User: How does a small helical binder cover a greasy patch ringed by charged side chains? That is the problem at this site on SkfE, the bacterial ATP-binding protein for SkfA peptide export.

Target: MLARLSNVTKRYGRTEGVHDLSLELYPGQAVGLLGLNGSGKTTTLKLLAGMLFPTQGRVEVLGRPPRDNRGQIAYLSDADNLYAWMTPADAERFMRGLYPDFSPRRYRELLDFLEVPRQGYRAMSRGQRARLRLAMVLAREARLFLLDEPLSGIDVISRDRILKSLVLEWREEACLVLSTHEVSEAEGIFERVLLLREGRLAMDALAEDLRAKGQSVKDAFIEVLS

Starting minibinder: SSELLKEVIKILKKVIKKELNPEAYFLAPKMLDKPNLTAAELLERAEILYFMVGNNEIAKNAVLALEKFVFDDDEKALEEFIEEAKKQ

The two are predicted to dock like this:
Amino acid sequence: MLARLSNVTKRYGRTEGVHDLSLELYPGQAVGLLGLNGSGKTTTLKLLAGMLFPTQGRVEVLGRPPRDNRGQIAYLSDADNLYAWMTPADAERFMRGLYPDFSPRRYRELLDFLEVPRQGYRAMSRGQRARLRLAMVLAREARLFLLDEPLSGIDVISRDRILKSLVLEWREEACLVLSTHEVSEAEGIFERVLLLREGRLAMDALAEDLRAKGQSVKDAFIEVLS
Amino acid sequence: SSELLKEVIKILKKVIKKELNPEAYFLAPKMLDKPNLTAAELLERAEILYFMVGNNEIAKNAVLALEKFVFDDDEKALEEFIEEAKKQ
Repeated sequence: MLARLSNVTKRYGRTEGVHDLSLELYPGQAVGLLGLNGSGKTTTLKLLAGMLFPTQGRVEVLGRPPRDNRGQIAYLSDADNLYAWMTPADAERFMRGLYPDFSPRRYRELLDFLEVPRQGYRAMSRGQRARLRLAMVLAREARLFLLDEPLSGIDVISRDRILKSLVLEWREEACLVLSTHEVSEAEGIFERVLLLREGRLAMDALAEDLRAKGQSVKDAFIEVLS
Repeated sequence: SSELLKEVIKILKKVIKKELNPEAYFLAPKMLDKPNLTAAELLERAEILYFMVGNNEIAKNAVLALEKFVFDDDEKALEEFIEEAKKQ
């Protein structure tokens, strides 16, 4: 077992992000964290990353609180504005300074594969920015990868490149969690799907079990939400 | 308050300088230099900075105080955080 949430609730005063959420993550899994906007996807990822503190319950990564294993966690935020003036060289310098497990060689290979231009971040398209941020994260040799809406609002070519990079950079000792509210975008890469509804875990299924029943992930998503 | 958020930014810049190596602290403070940062934007950046700096109590308490301010309009939480952080 790589990570666990045990009866986790996160409240923000009047707002409840997740409620009584229990789940386990294992090495070698590509997991789709699915749900509508506001279902608790970002809150779940931030709890696993150790960026949030549960109101109730417990979060563990490698048997310890997530913050004790921060060096084993790579988190991709959906926020675009943190790197507005960075070049890819600036980003490399930044990541080397923060993460001993960051691989400059792997990063440069990812920049080439993802076709990231050698310009300032502000001059990049939205899709180019997304590909740069993904290269920064995938160049880590982490045990847990947490990608928050990495495909949202970007062009079809960028989506294709991102999905291909996730397959190419896959590692058996790691777990990949990719959140999305657009199920069909990444359905083909998920081995397992976790469906959130109104802050609760509504489904936990292997994609192959759904296929054996003649269901797509989208069909199962619709059935559970009805 | 704009003035309370500016004080939180000052405190977070000190945490960055203390906790991060020179390569990171050159670039990390620039995340806080955006003009007209909203409280919600500052909270998001504080969360990322807390992830980056590790087990730092000031950064943790900044995130918690900003959460209360953003979601509950608890301005006193920011004031108390600022007061406590200045003692250190």

Advisor: It has to bury nonpolar surface while giving nearby charges partners or water. Here the binder's third helix lies across target Met51, Phe53 and Leu98, with target Lys46 and Arg67 at the rim. All structures and outcomes that follow are computed predictions, not binding measurements.

User: Each round makes swaps in the parent sequence, the best binder so far. What does Leu20His+Leu64Ile do?

Advisor: The pair is predicted to bind far worse. In the parent sequence, Leu20 rests on target Leu98 and Leu64 on target Phe53, but the variant cannot be placed reliably. Either histidine's polarity or isoleucine's different branching might spoil a nonpolar contact.

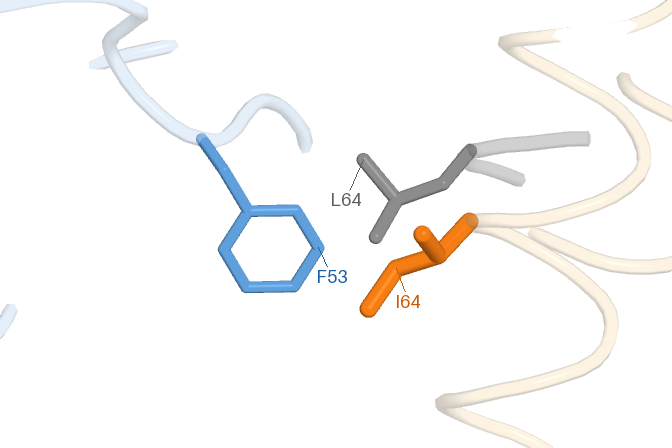
Leu64Ile beside target Phe53, with the old side chain gray, the new one orange and the target blue. The close-ups each come from a single predicted structure, whose polar contacts are dashed; the text counts only contacts that most of the models share.

User: What about Tyr50Glu?

Advisor: Predicted binding is much worse. Binder Tyr50 lies against target Phe53 and Arg67 and hydrogen-bonds to the arginine, whereas the glutamate variant has no dependable placement. Despite the nearby positive charge, this spot seems to need nonpolar cover.

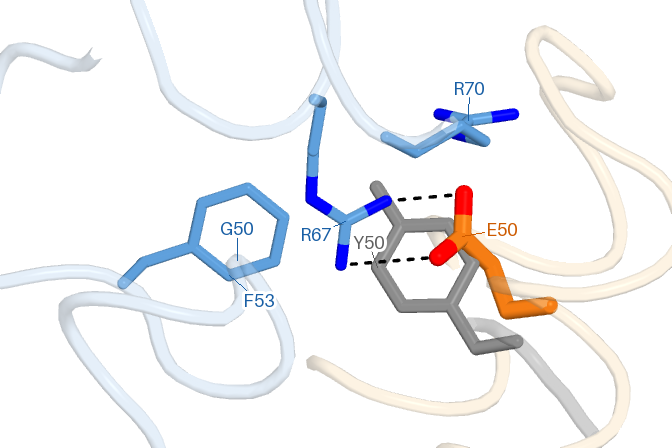
Tyr50Glu with target Gly50, Phe53, Arg67 and Arg70.

User: And Tyr50Leu+Asp72Glu?

Advisor: This is predicted to bind far better and becomes the parent sequence. Leu50 gives up tyrosine's hydrogen bonds but keeps target Phe53 and Arg67 and adds Met51. Glu72 settles against target Gly13, which aspartate only grazes. Elsewhere, binder Glu47, Phe51 and Asn55 gain target Leu52, Tyr75 and Asp68, respectively. Leucine may seat the helix more snugly, though neither swap can be credited alone.

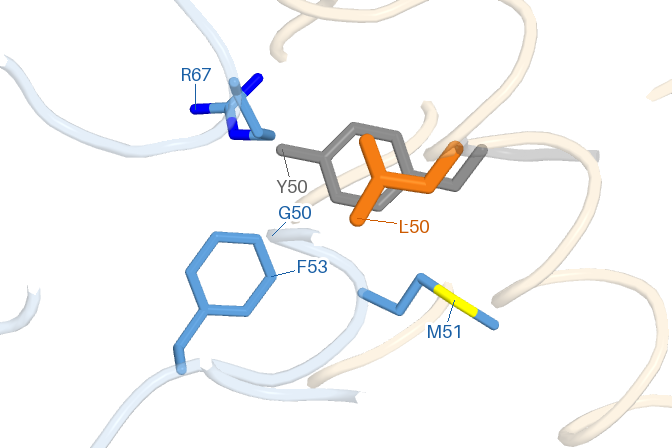
Tyr50Leu among target Met51, Phe53 and Arg67.

User: How does Ala24Ile+Ile48Val fare?

Advisor: It is predicted to bind about as well, so the parent sequence stays. Ile24 adds target Phe94 to alanine's contacts with Gly97 and Leu98. The shorter Val48 keeps target Leu82 but loses Met51, and binder Asn21 leaves target Gly97. Gains and losses may cancel.

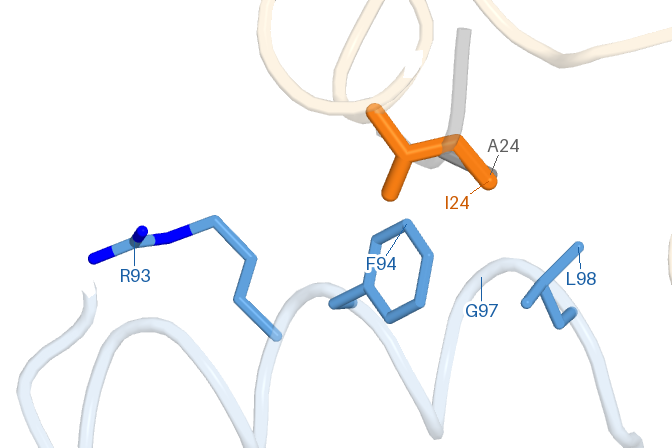
Ala24Ile near target Phe94, Gly97 and Leu98.

User: What happens with Glu44His?

Advisor: Modelled binding is far worse. Binder Glu44 only brushes target Ser77 and Ala79, yet with histidine the arrangement of the complex becomes uncertain. Such faint contacts do not explain the loss.

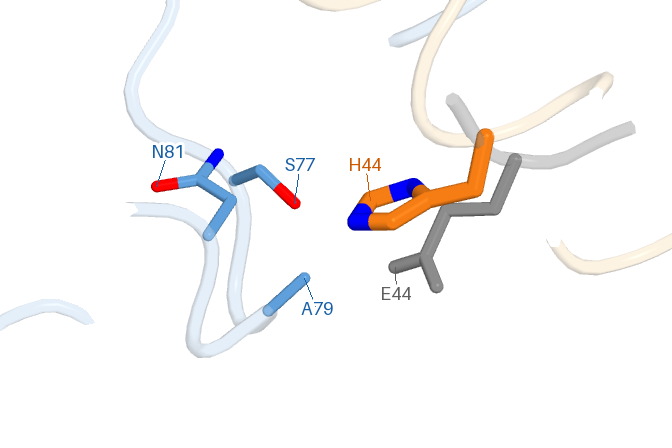
Glu44His beside target Ser77, Ala79 and Asn81.

User: And Met52Ile+Leu64Glu?

Advisor: The variant is predicted to bind much worse, with no reliable fit. In the parent sequence, Met52 touches target Phe94 and Leu98 and makes a backbone hydrogen bond to Arg70, while Leu64 covers target Phe53. A charge against that ring could be costly, as could losing methionine's flexibility.

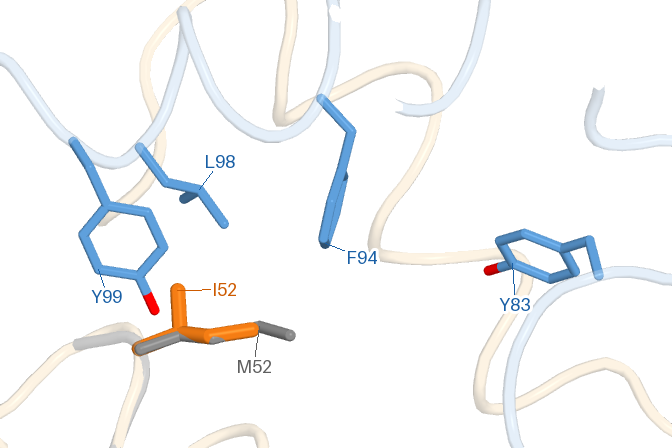
Met52Ile with target Tyr83, Phe94, Leu98 and Tyr99.

User: What does Met31Arg+Leu50Met give?

Advisor: Far worse predicted binding. Binder Met31 skims target Leu82 and Trp85, whereas Arg31 hydrogen-bonds to target Asn81 and Tyr83. Met50 keeps leucine's partners, but binder Lys30 loses target Trp85. The new bonds may not repay partly burying a charge, although either swap could be responsible.

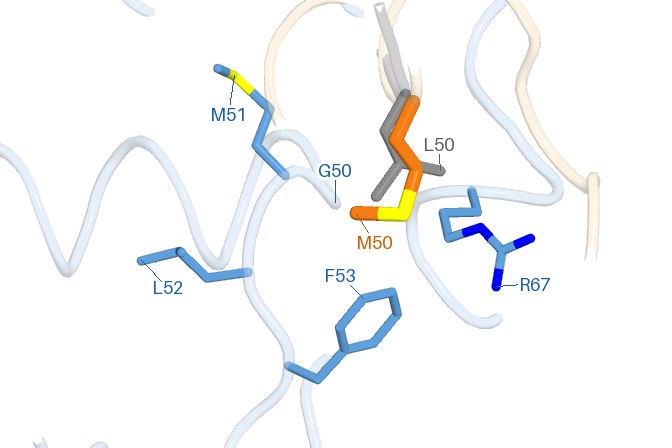
Leu50Met among target Met51, Phe53 and Arg67.

User: How about Glu44Val?

Advisor: It is predicted to bind far worse, and glutamate's light touch on target Ser77 and Ala79 gives way to an unsettled complex. Since histidine also fares badly, glutamate's charge or its suitability for a helix may matter.

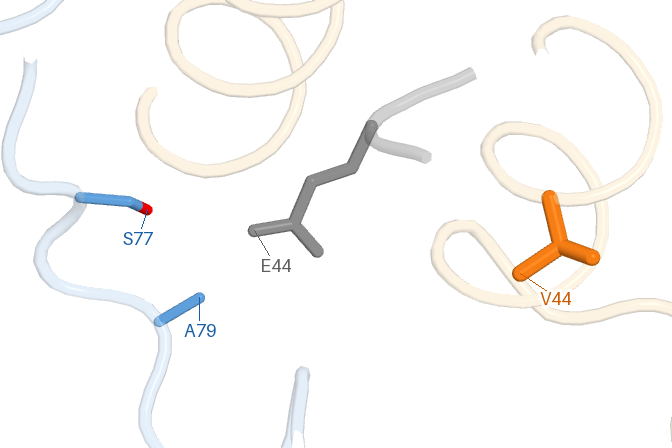
Glu44Val laid onto the parent sequence's pose, near target Ser77 and Ala79.

User: What comes of Phe51Tyr+Met52Tyr?

Advisor: Expected binding is much worse, and the binder sits differently. Its Phe51 nestles among target Ala49, Met51, Ile73, Tyr75 and Tyr99; Tyr51 keeps only Met51 of these and shifts to target Gly50, Arg67 and Arg70. Tyr52 trades target Phe94 and Leu98 for Met51. The added hydroxyls or bulk may not fit the original seats.

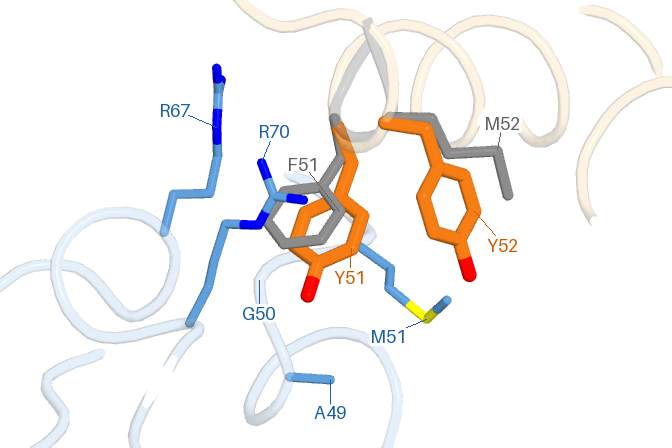
Phe51Tyr+Met52Tyr with the old binder laid onto the new pose, near target Met51, Arg67 and Arg70.

User: And Phe26Lys?

Advisor: That swap is predicted to bind better and is carried forward. Neither side chain holds a lasting contact with the target, so the interface offers no explanation. Lysine may simply suit the surface of the binder's second helix.

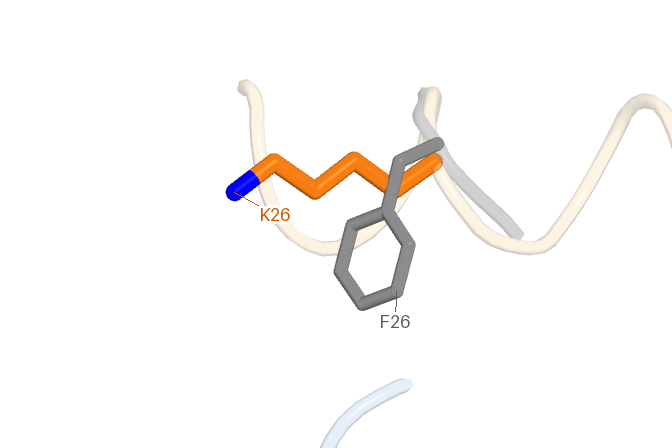
Phe26Lys, with no target residue close enough to draw.

User: What about Leu27Phe+Glu47Asp?

Advisor: Together they are predicted to bind far worse, leaving the binder's position in doubt. Binder Leu27 lies against target Trp85 and Phe94, while Glu47 forms a salt bridge with target Lys46 and touches Met51 and Leu52. Phenylalanine may crowd the rings, or aspartate may fall short of the lysine.

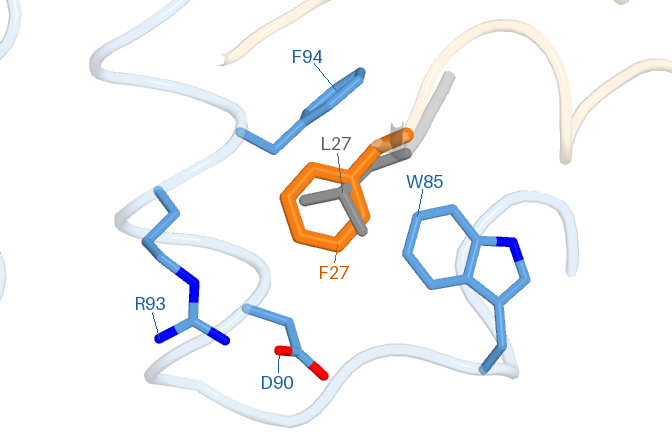
Leu27Phe beside target Trp85, Asp90, Arg93 and Phe94.

User: How does Ile16Met+Leu49Ile do?

Advisor: Predicted binding is better, making this the parent sequence. Neither position steadily touches the target before or after, but binder Ile48 gains contact with target Met51. Repacking within the binder may adjust its third helix, through either swap or both.

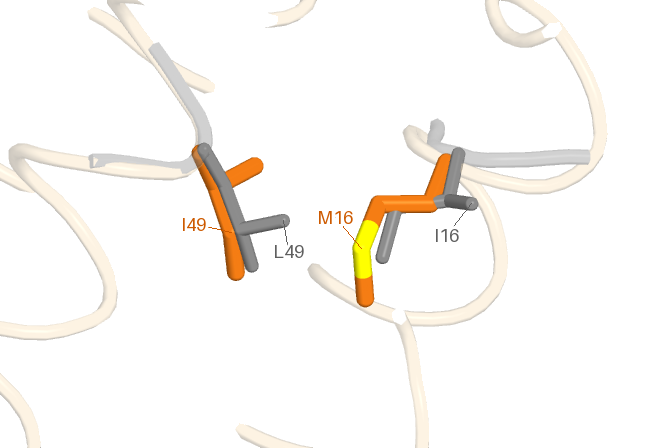
Ile16Met+Leu49Ile, with no target residue near enough to show.

User: And Ala28Leu+Asn55Asp?

Advisor: This pair is predicted to bind worse. Leu28 firms up alanine's faint contact with target Phe94. Asp55 forms a salt bridge with target Arg67, replacing asparagine's hydrogen bonds to Arg67 and Asp68. Meanwhile, binder Leu20, Ala24 and Phe51 lose target Leu98, Gly97 and Tyr99, respectively. Leucine may wedge the surfaces apart, or target Asp68 may repel the new acid.

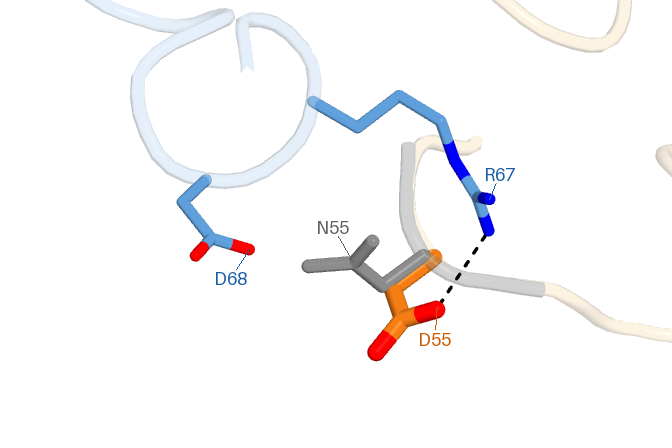
Asn55Asp beside target Arg67 and Asp68.

User: What does Met52Trp+Asn55Trp do?

Advisor: Modelled binding is essentially unchanged, and the swaps are not kept. Trp52 retains methionine's contacts and adds target Phe94, while Trp55 leans on target Arg67 without asparagine's hydrogen bonds. Binder Leu20, Leu50 and Phe51 lose target Leu98, Arg67 and Tyr99, respectively, perhaps offsetting the extra surface.

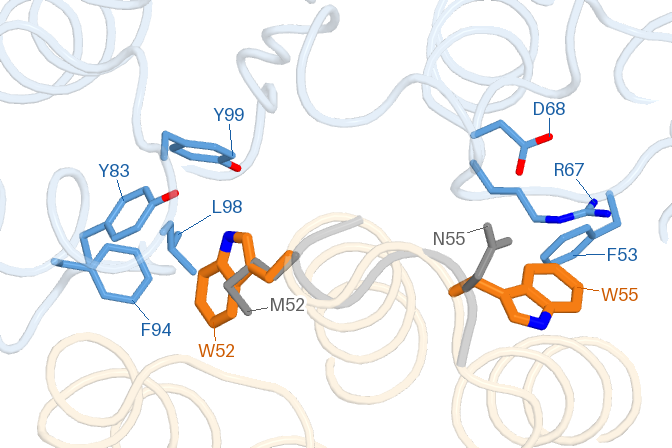
Met52Trp+Asn55Trp with target Arg67, Asp68, Phe94 and Leu98.

User: How about Ala24Gly+Lys60Ile?

Advisor: It is predicted to bind about the same, so the parent sequence stands. Gly24 loosens alanine's hold on target Gly97 and Leu98. Ile60 keeps target Phe53 and removes a positive charge near target Arg67, but binder Gly54 loses its backbone hydrogen bond to that arginine. Relief from repulsion may balance the losses.

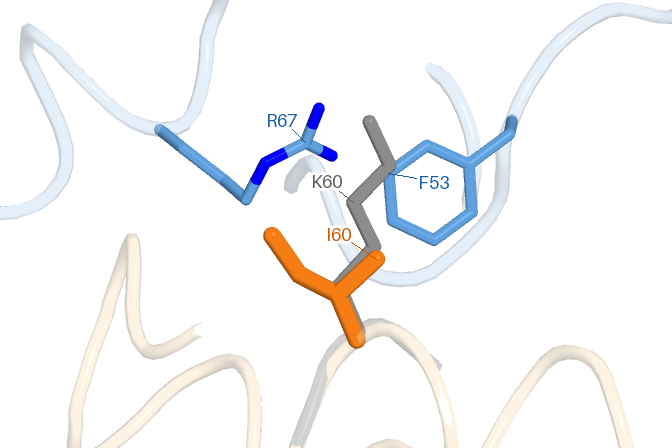
Lys60Ile near target Phe53 and Arg67.

User: And Phe51Ile+Glu67Tyr?

Advisor: The prediction is far worse binding, with no trustworthy placement. The swaps remove both the ring seated among target Met51, Ile73, Tyr75 and Tyr99 and the binder's salt bridge to target Lys10. Isoleucine probably underfills that pocket, but the effects cannot be separated.

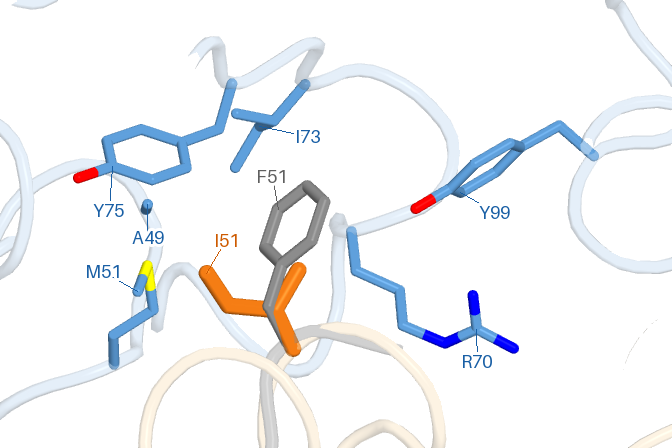
Phe51Ile laid onto the parent sequence's pose, among target Met51, Ile73, Tyr75 and Tyr99.

User: Which design ranks highest overall?

Advisor: The one carrying Ile16Met+Phe26Lys+Leu49Ile+Tyr50Leu+Asp72Glu. It is predicted to bind far better than the start, with a confidently modelled interface.

Its sequence: SSELLKEVIKILKKVMKKELNPEAYKLAPKMLDKPNLTAAELLERAEIILFMVGNNEIAKNAVLALEKFVFEDDEKALEEFIEEAKKQ

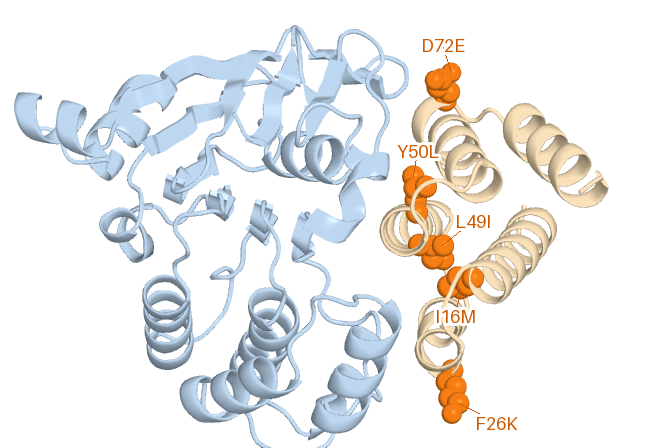
The whole complex, with the target pale blue, the binder pale orange and side chains that differ from the start as orange spheres.

User: What does this target want from a binder?

Advisor: The predictions favor a nonpolar center on the third helix: Leu50 against target Met51 and Phe53, Phe51 in the pocket by target Ile73 and Tyr75, and a large hydrophobic residue at 52 by target Leu98. Binder Leu20, Leu27 and Leu64 extend that cover. At the rim, they favor binder Glu47 and Glu67 paired with target Lys46 and Lys10, and a neutral residue at 55 by target Arg67 and Asp68. Away from the interface, they favor binder Lys26 and the Met16 and Ile49 pair.

The clearest things to avoid in the binder are glutamate at 50 and histidine or valine in place of Glu44. Paired swaps also caution, less directly, against altering Phe51, shortening Glu47 or making the flanking leucines polar.